The target was a PLAT domain-containing protein from Flavobacteriales.

Target sequence: MKNLKFVFISFSILLMSCHKHNEATNADITLIEPMEGDTLLFGEELHAEGTIVGDGELHGYSLNMINQTTGETLLTKATSDHAETYSFHEHWVNSVTDTSNVKIIVEVELNHDGDMTSKEINVVCLPQ

Starting nanobody (the binder), numbered sequentially along the chain: EVQLVESGGGLVQAGGSLRLSCVASGITFGRRTTAWYRQPPGNERDWVATIYEDESFLADSVKGRFTVSRDNAKNTLYLQMNSLEPEDTATYYCWDAFRDIWGQGTLVTVSS

Here is the predicted structure of the unmutated complex.
Amino acid sequence: MKNLKFVFISFSILLMSCHKHNEATNADITLIEPMEGDTLLFGEELHAEGTIVGDGELHGYSLNMINQTTGETLLTKATSDHAETYSFHEHWVNSVTDTSNVKIIVEVELNHDGDMTSKEINVVCLPQ
Amino acid sequence: EVQLVESGGGLVQAGGSLRLSCVASGITFGRRTTAWYRQPPGNERDWVATIYEDESFLADSVKGRFTVSRDNAKNTLYLQMNSLEPEDTATYYCWDAFRDIWGQGTLVTVSS
Repeated sequence: MKNLKFVFISFSILLMSCHKHNEATNADITLIEPMEGDTLLFGEELHAEGTIVGDGELHGYSLNMINQTTGETLLTKATSDHAETYSFHEHWVNSVTDTSNVKIIVEVELNHDGDMTSKEINVVCLPQ
Repeated sequence: EVQLVESGGGLVQAGGSLRLSCVASGITFGRRTTAWYRQPPGNERDWVATIYEDESFLADSVKGRFTVSRDNAKNTLYLQMNSLEPEDTATYYCWDAFRDIWGQGTLVTVSS
């Protein structure tokens, strides 16, 4: 038992290290567009564009645009695909009926335990 | 497996109240965007309420009558519905924005 188990355990640990997926512990969320405080005129297209770069494998992300003046969700993108990086480029045409604060929220799941990090950007959307 | 389960629907007279619950498993609601939608018989699904962090938002048709809240200790989203009208008759759905998943729905019928 003891010596053979230790040798087998050591070998198993080495094999696990060689084949183990490296889960992320942190992620950098970069929004290229929009910039905090940007103003969109009625009919202008909002581009929610950016990247997510993990220090390991990420377990999915979501991008949501919420009209914080009305509470309506204007756009949703979500994936549960695992990757070390994500790129996103989503479009929404400003169609608000009243001056609205719109929040873009990017959330990423770091691991199978559900640890998360997020980033927000606020823009102002003008009506006609 | 991530799952959302609504409950609390039923038959209620106009002017009455109901509280709907949505319990999540396999995911923690936390402070993420979650919402209530409803589908009246023979109609499309309509937005009702959203909660994000500590802010809540309600559709114009239910403002002053409905309240959305979240109890993170129970991993449960609530919709408190007061002063119910026959037009509130619908199947009510819980939605989690992060996973883009829906519950199975709970039927609310408001009789005049």

All structures and binding effects described here were computed, and none was measured.

## Round 1: Gln at 98

Mutating the binder's phenylalanine 98 to glutamine was predicted to destabilize the complex. From CDR3, Phe98 had lain against Gly60, Tyr61, Ser62, Glu107, Glu109 and Met116 of the target, whereas the variant could not be placed reliably. A polar amide was probably a poor substitute for a nonpolar ring on this patch. The starting design remained the baseline, the best design so far.

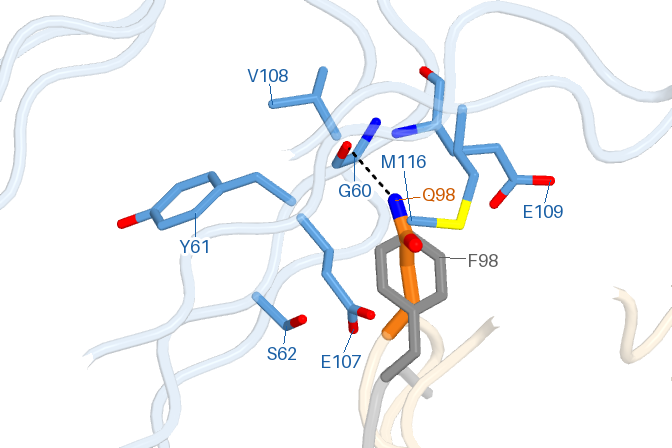
Phenylalanine 98 (gray) to glutamine (orange), with target residues in blue, including Tyr61, Ser62, Glu107, Glu109 and Met116. Only one of the repeated predictions is pictured each time, with dashes for its possible hydrogen bonds; the description keeps to bonds found in a majority of the models.

## Round 2: Tyr at 98

Changing phenylalanine 98 to tyrosine also underperformed in silico and was discarded. Tyrosine kept the ring and added only a hydroxyl, yet no dependable binding pose emerged. Together with the glutamine result, this suggested that the site disfavored a polar tip, which is costly to bury without a hydrogen-bonding partner.

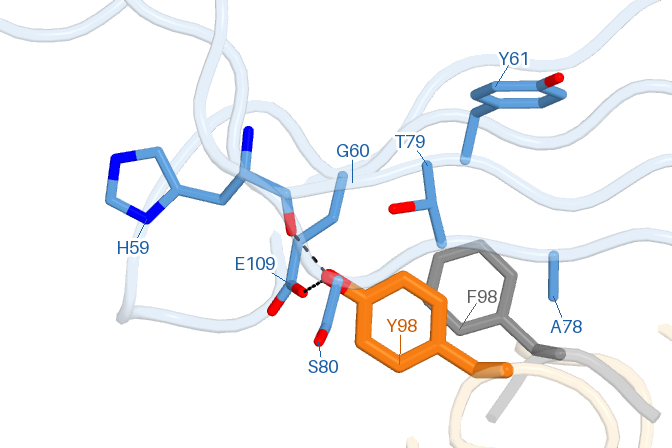
Phenylalanine 98 to tyrosine, with target residues including Gly60, Tyr61, Ala78 and Glu109.

## Round 3: Arg at 52

With tyrosine 52 changed to arginine, computed binding went down, and the baseline stood. In CDR2, Tyr52 had rested on the target's Ile105 and Glu120 and formed a hydrogen bond with the latter. Arginine could in principle pair with that glutamate, but the model found no convincing pose. Charge apparently could not replace the ring's packing.

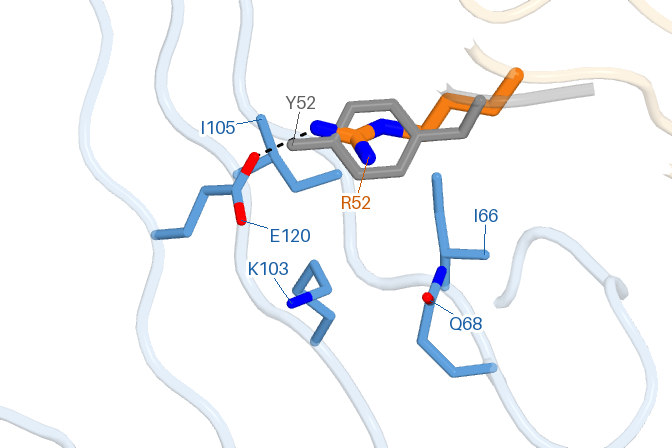
Tyrosine 52 to arginine, with target residues including Lys103, Ile105 and Glu120.

## Round 4: Asn at 99

The mutation of arginine 99 to asparagine was predicted to be damaging and was dropped. This CDR3 arginine had formed a salt bridge with the target's Glu109. The shorter, neutral asparagine could not supply that ion pair, which may explain why the variant's placement became uncertain.

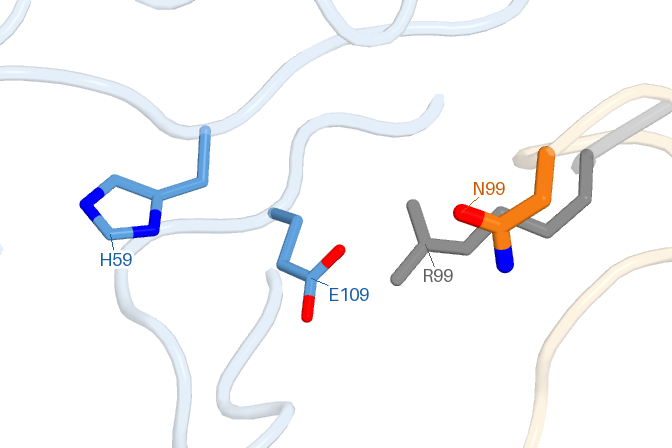
Arginine 99 to asparagine, with the target's His59 and Glu109.

## Round 5: Asn at 52

Tyrosine 52 to asparagine underperformed the baseline in silico, gave no trustworthy pose and was not kept. Asparagine can form hydrogen bonds, but it was probably too short to cover the target's Ile105 and reach Glu120. Like arginine, it lacked tyrosine's combination of an aromatic face and a polar end.

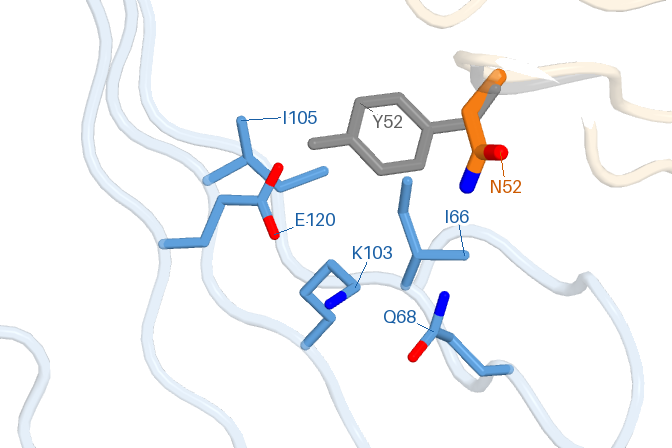
Tyrosine 52 to asparagine, laid onto the earlier design's pose, with target residues including Ile105 and Glu120.

## Round 6: Thr at 55

Glutamate 55 to threonine was predicted to be tolerated, with essentially no change. Glu55, in CDR2, had only grazed the target's Gln68, and Thr55 made no lasting contact. There seemed to be little to lose here in this design, and with nothing gained, the baseline kept its glutamate.

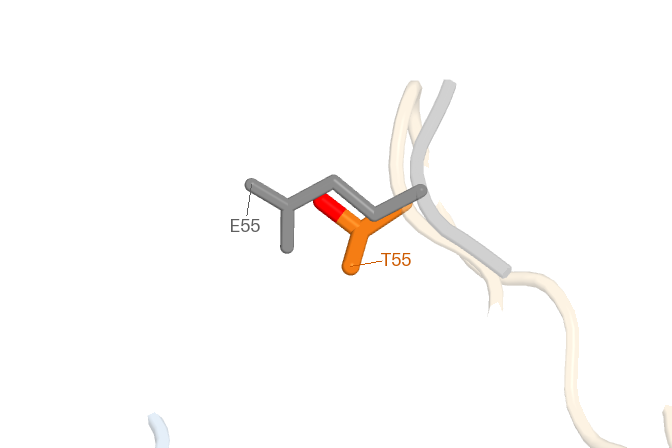
Glutamate 55 to threonine, with the old binder laid onto the new pose and no target residue near enough to draw.

## Round 7: Gly at 95

Computed binding fell when tryptophan 95 was mutated to glycine, so tryptophan stayed. This CDR3 residue had leaned on the target's Thr73 and Thr76, and the variant had no well-defined pose. Removing the side chain would eliminate that packing and might also loosen the base of the loop.

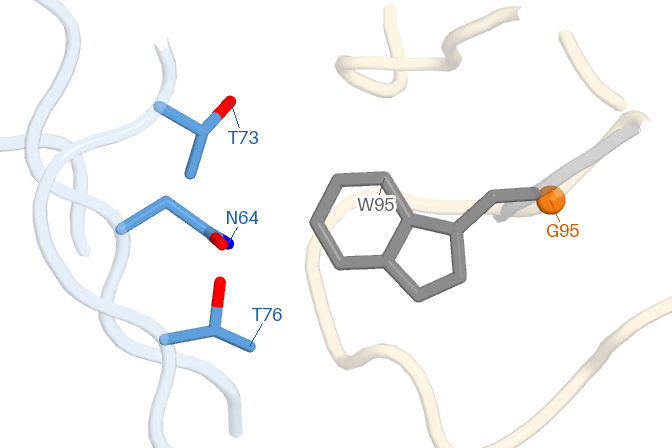
Tryptophan 95 to glycine, laid onto the earlier design's pose, with the target's Asn64, Thr73 and Thr76.

## Round 8: Leu at 33

Mutating threonine 33 to leucine was predicted to stabilize the complex greatly. Thr33, in CDR1, had made only glancing contact with the target's Ile66 and Ile105, whereas Leu33 settled against Asn64 and Ile66. The longer, nonpolar side chain plausibly filled space over the target's strands that threonine had left open. This variant became the baseline.

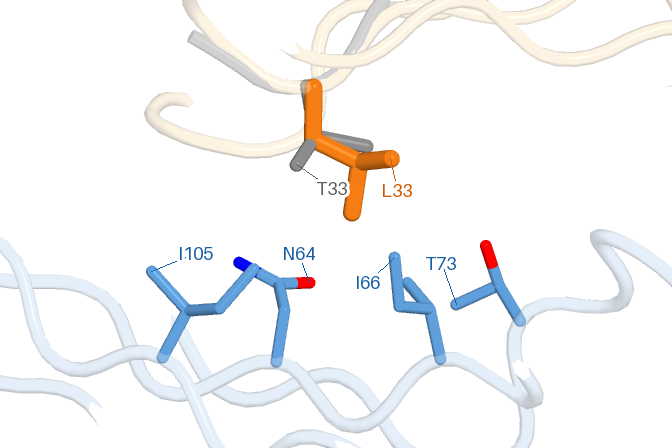
Threonine 33 to leucine, with the target's Asn64, Ile66, Thr73 and Ile105.

## Round 9: Tyr at 95

Tryptophan 95 to tyrosine underperformed the new baseline by a wide margin in silico and was rejected. Tyr95 lost contact with the target's Thr73 and only brushed Thr76. Elsewhere, the binder's Arg32 came away from Glu107 and its Asp100 from Thr76, while its Thr50 lost a hydrogen bond to the Gly71 backbone. The smaller ring appeared to unsettle the interface well beyond its own site.

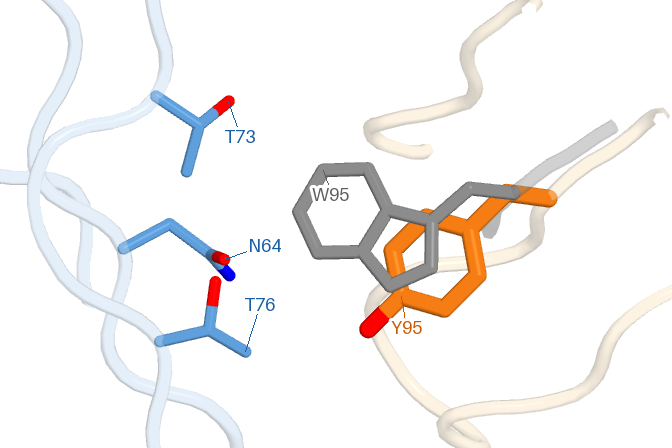
Tryptophan 95 to tyrosine, with the target's Asn64, Thr73 and Thr76.

## Round 10: Leu at 32 and Glu at 99

Arginine 32 to leucine and arginine 99 to glutamate, made together, were predicted to be severely damaging, and neither was retained. In CDR1, Leu32 preserved the packing on the target's Glu107 and added a hydrogen bond to it through its own backbone, while the binder's Arg31 gained contact with Met116. Glu99, however, put a negative charge beside the target's Glu109, where there had been a salt bridge. Repulsion was a plausible cause, consistent with round 4, although the two mutations were not separated.

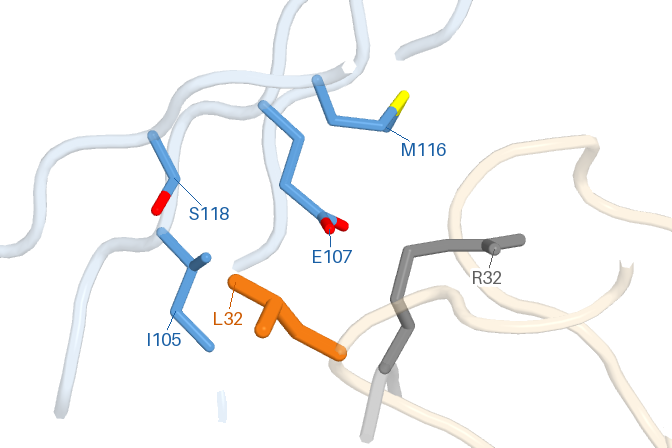
Arginine 32 to leucine, with the target's Ile105, Glu107, Met116 and Ser118.

## Round 11: Tyr at 55

Changing glutamate 55 to tyrosine lowered computed binding, leaving the baseline in place. Glu55 by now formed a hydrogen bond with the target's Gln68, and Tyr55 found no persistent partner. Losing that bond may have mattered. Threonine had been tolerated without it, but in an earlier design where Glu55 scarcely reached Gln68.

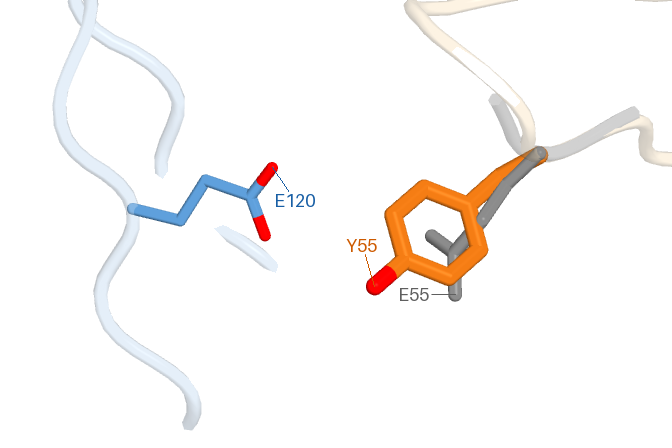
Glutamate 55 to tyrosine, with the old binder laid onto the new pose and the target's Glu120 drawn.

## Round 12: Phe at 95

Tryptophan 95 to phenylalanine was predicted to destabilize the complex strongly and was set aside. The packing on the target's Thr73 and Thr76 gave way to an unreliable pose. Since phenylalanine has no hydroxyl, that group was unlikely to have been tyrosine's only problem. The glycine, tyrosine and phenylalanine results all pointed to a need for the large indole ring.

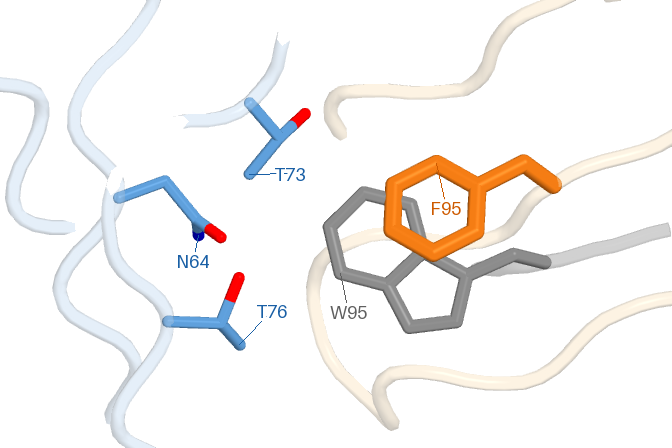
Tryptophan 95 to phenylalanine, with the target's Asn64, Thr73 and Thr76.

## Round 13: Ser at 30 and Leu at 98

Glycine 30 to serine, combined with phenylalanine 98 to leucine, outperformed the baseline in silico and replaced it. Position 30, in CDR1, had no stable target contact before or after. Leu98 retained phenylalanine's packing on the target's Tyr61, Ser62, Glu107, Val108 and Glu109, though not on Met116.

Nearby, the binder's Arg32 traded packing on Glu107 for a salt bridge with Glu109, and its Leu33 gained contact with Ile105 and a backbone hydrogen bond to Glu107. The bonds from the binder's Thr50 to Gly71 and Tyr52 to Glu120 disappeared. Neither mutation could be credited alone, but the result suggested that position 98 needed a nonpolar side chain and could do without a ring.

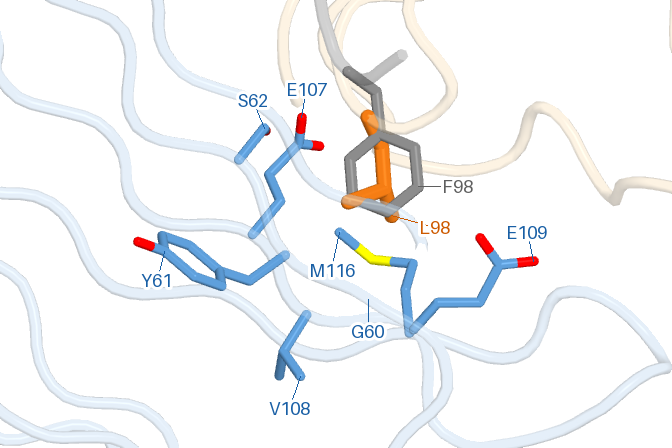
Phenylalanine 98 to leucine, with target residues including Tyr61, Ser62, Glu107, Val108 and Glu109.

## Round 14: Trp at 57

Computed binding went up with the mutation of phenylalanine 57 to tryptophan, which joined the baseline. Phe57, in CDR2, had rested on the target's Gln68, and Trp57 extended that contact to Lys103. The broader ring presumably covered more of these long side chains. The binder's Arg32 also gained packing on Met116, while its Tyr52 drew away from Ser118.

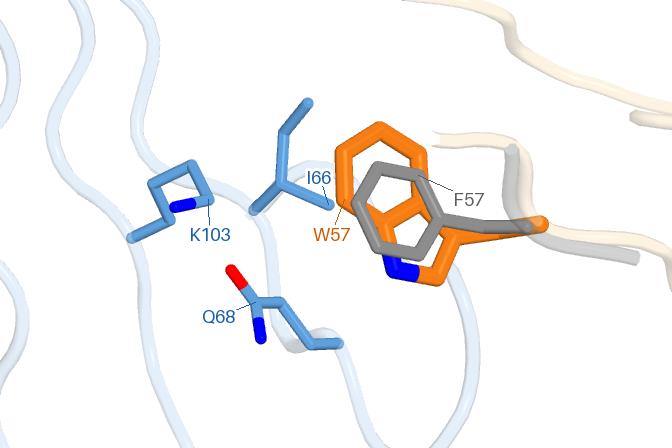
Phenylalanine 57 to tryptophan, with the target's Ile66, Gln68 and Lys103.

## Round 15: Asn at 97

Alanine 97 to asparagine was predicted to be advantageous and was carried forward. Ala97, in CDR3, had only skimmed the target's Ser62, Asn64, Ala78 and Glu107. Asn97 formed hydrogen bonds with Ser62, Asn64 and Thr76, so an amide able to both donate and accept them seemed well matched to this polar cluster.

In CDR1, Ile27 also met the target's Gly114, and Thr28 bonded to the Asp113 backbone. The overall gain came despite the binder's Leu33 losing its packing on Ile66 and Ile105, and its Leu98 that on Glu107.

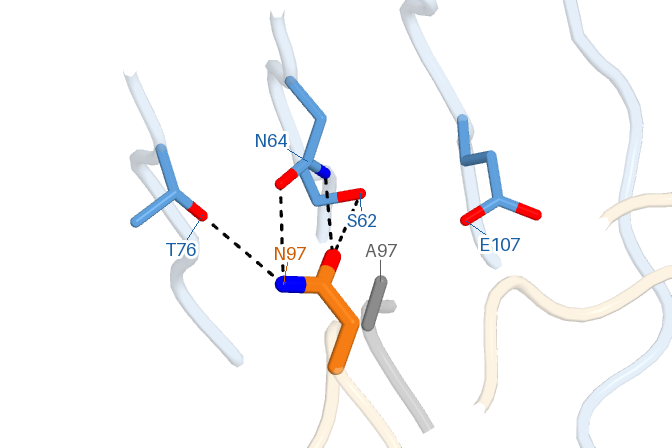
Alanine 97 to asparagine, with the target's Ser62, Asn64, Thr76 and Glu107.

## Round 16: Trp at 31

Mutating arginine 31 to tryptophan underperformed in silico, and the baseline was unchanged. Arg31, in CDR1, had formed a hydrogen bond with the backbone of the target's Met116, whereas Trp31 made only marginal contact with Met116 and Glu107. The binder's Arg32 lost its packing on Met116, and its Asn97 exchanged the bond to Thr76 for one to Glu107. New packing of the binder's Ile27 on Asp113 and Trp57 on Lys103, and relief of a like-charge approach between its Glu55 and Glu120, apparently did not compensate.

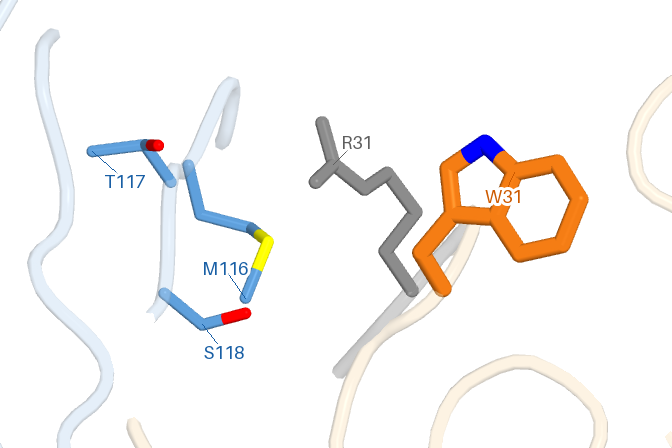
Arginine 31 to tryptophan, with the target's Met116, Thr117 and Ser118.

## What the predictions favored

The best design was that of round 15, which carried Ser30, Leu33, Trp57, Asn97 and Leu98. It far outperformed the starting nanobody in silico, and its interface was modelled with confidence.

Final sequence: EVQLVESGGGLVQAGGSLRLSCVASGITFSRRLTAWYRQPPGNERDWVATIYEDESWLADSVKGRFTVSRDNAKNTLYLQMNSLEPEDTATYYCWDNLRDIWGQGTLVTVSS

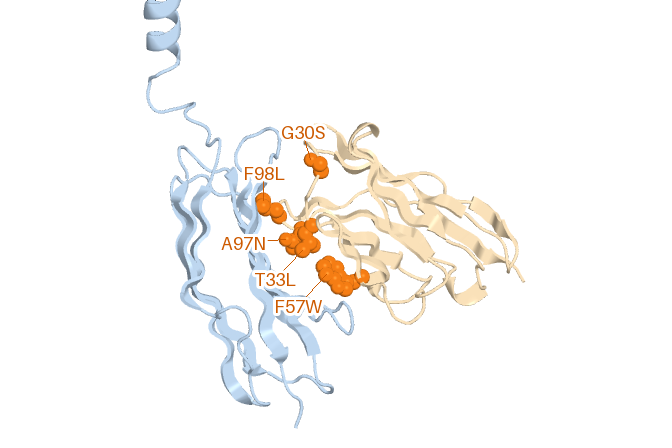
The whole final complex, with the target in pale blue, the binder in pale orange and the side chains that differ from the start as orange spheres.

Across the target's strands, the predictions favored nonpolar packing with well-placed hydrogen bonds. Binder position 33 suited leucine, which ended up against the target's Asn64. Position 98 called for a nonpolar side chain, leucine or phenylalanine, over the target's Gly60 to Ser62, and position 97 for an amide bonded to Ser62, Asn64 and Thr76. Tyrosine was preferred at 52, spanning the target's Ile105 and Glu120, and tryptophan at 57, finally resting on Ile66, Gln68 and Gly71. Tryptophan was also preferred at 95, although it was not among the final design's contacts, so its role may have been partly structural.

Positive charge was favored near the target's Glu109, which paired with the binder's Arg32 and Arg99. The binder's Ile27, Thr28 and Arg31 held the target's stretch from Asp113 to Met116, largely through its backbone. The changes to avoid, according to the predictions, were polar tips at 98, smaller residues at 95, loss of the ring at 52, a neutral or acidic replacement for Arg99, and bulky aromatics at 31 or 55.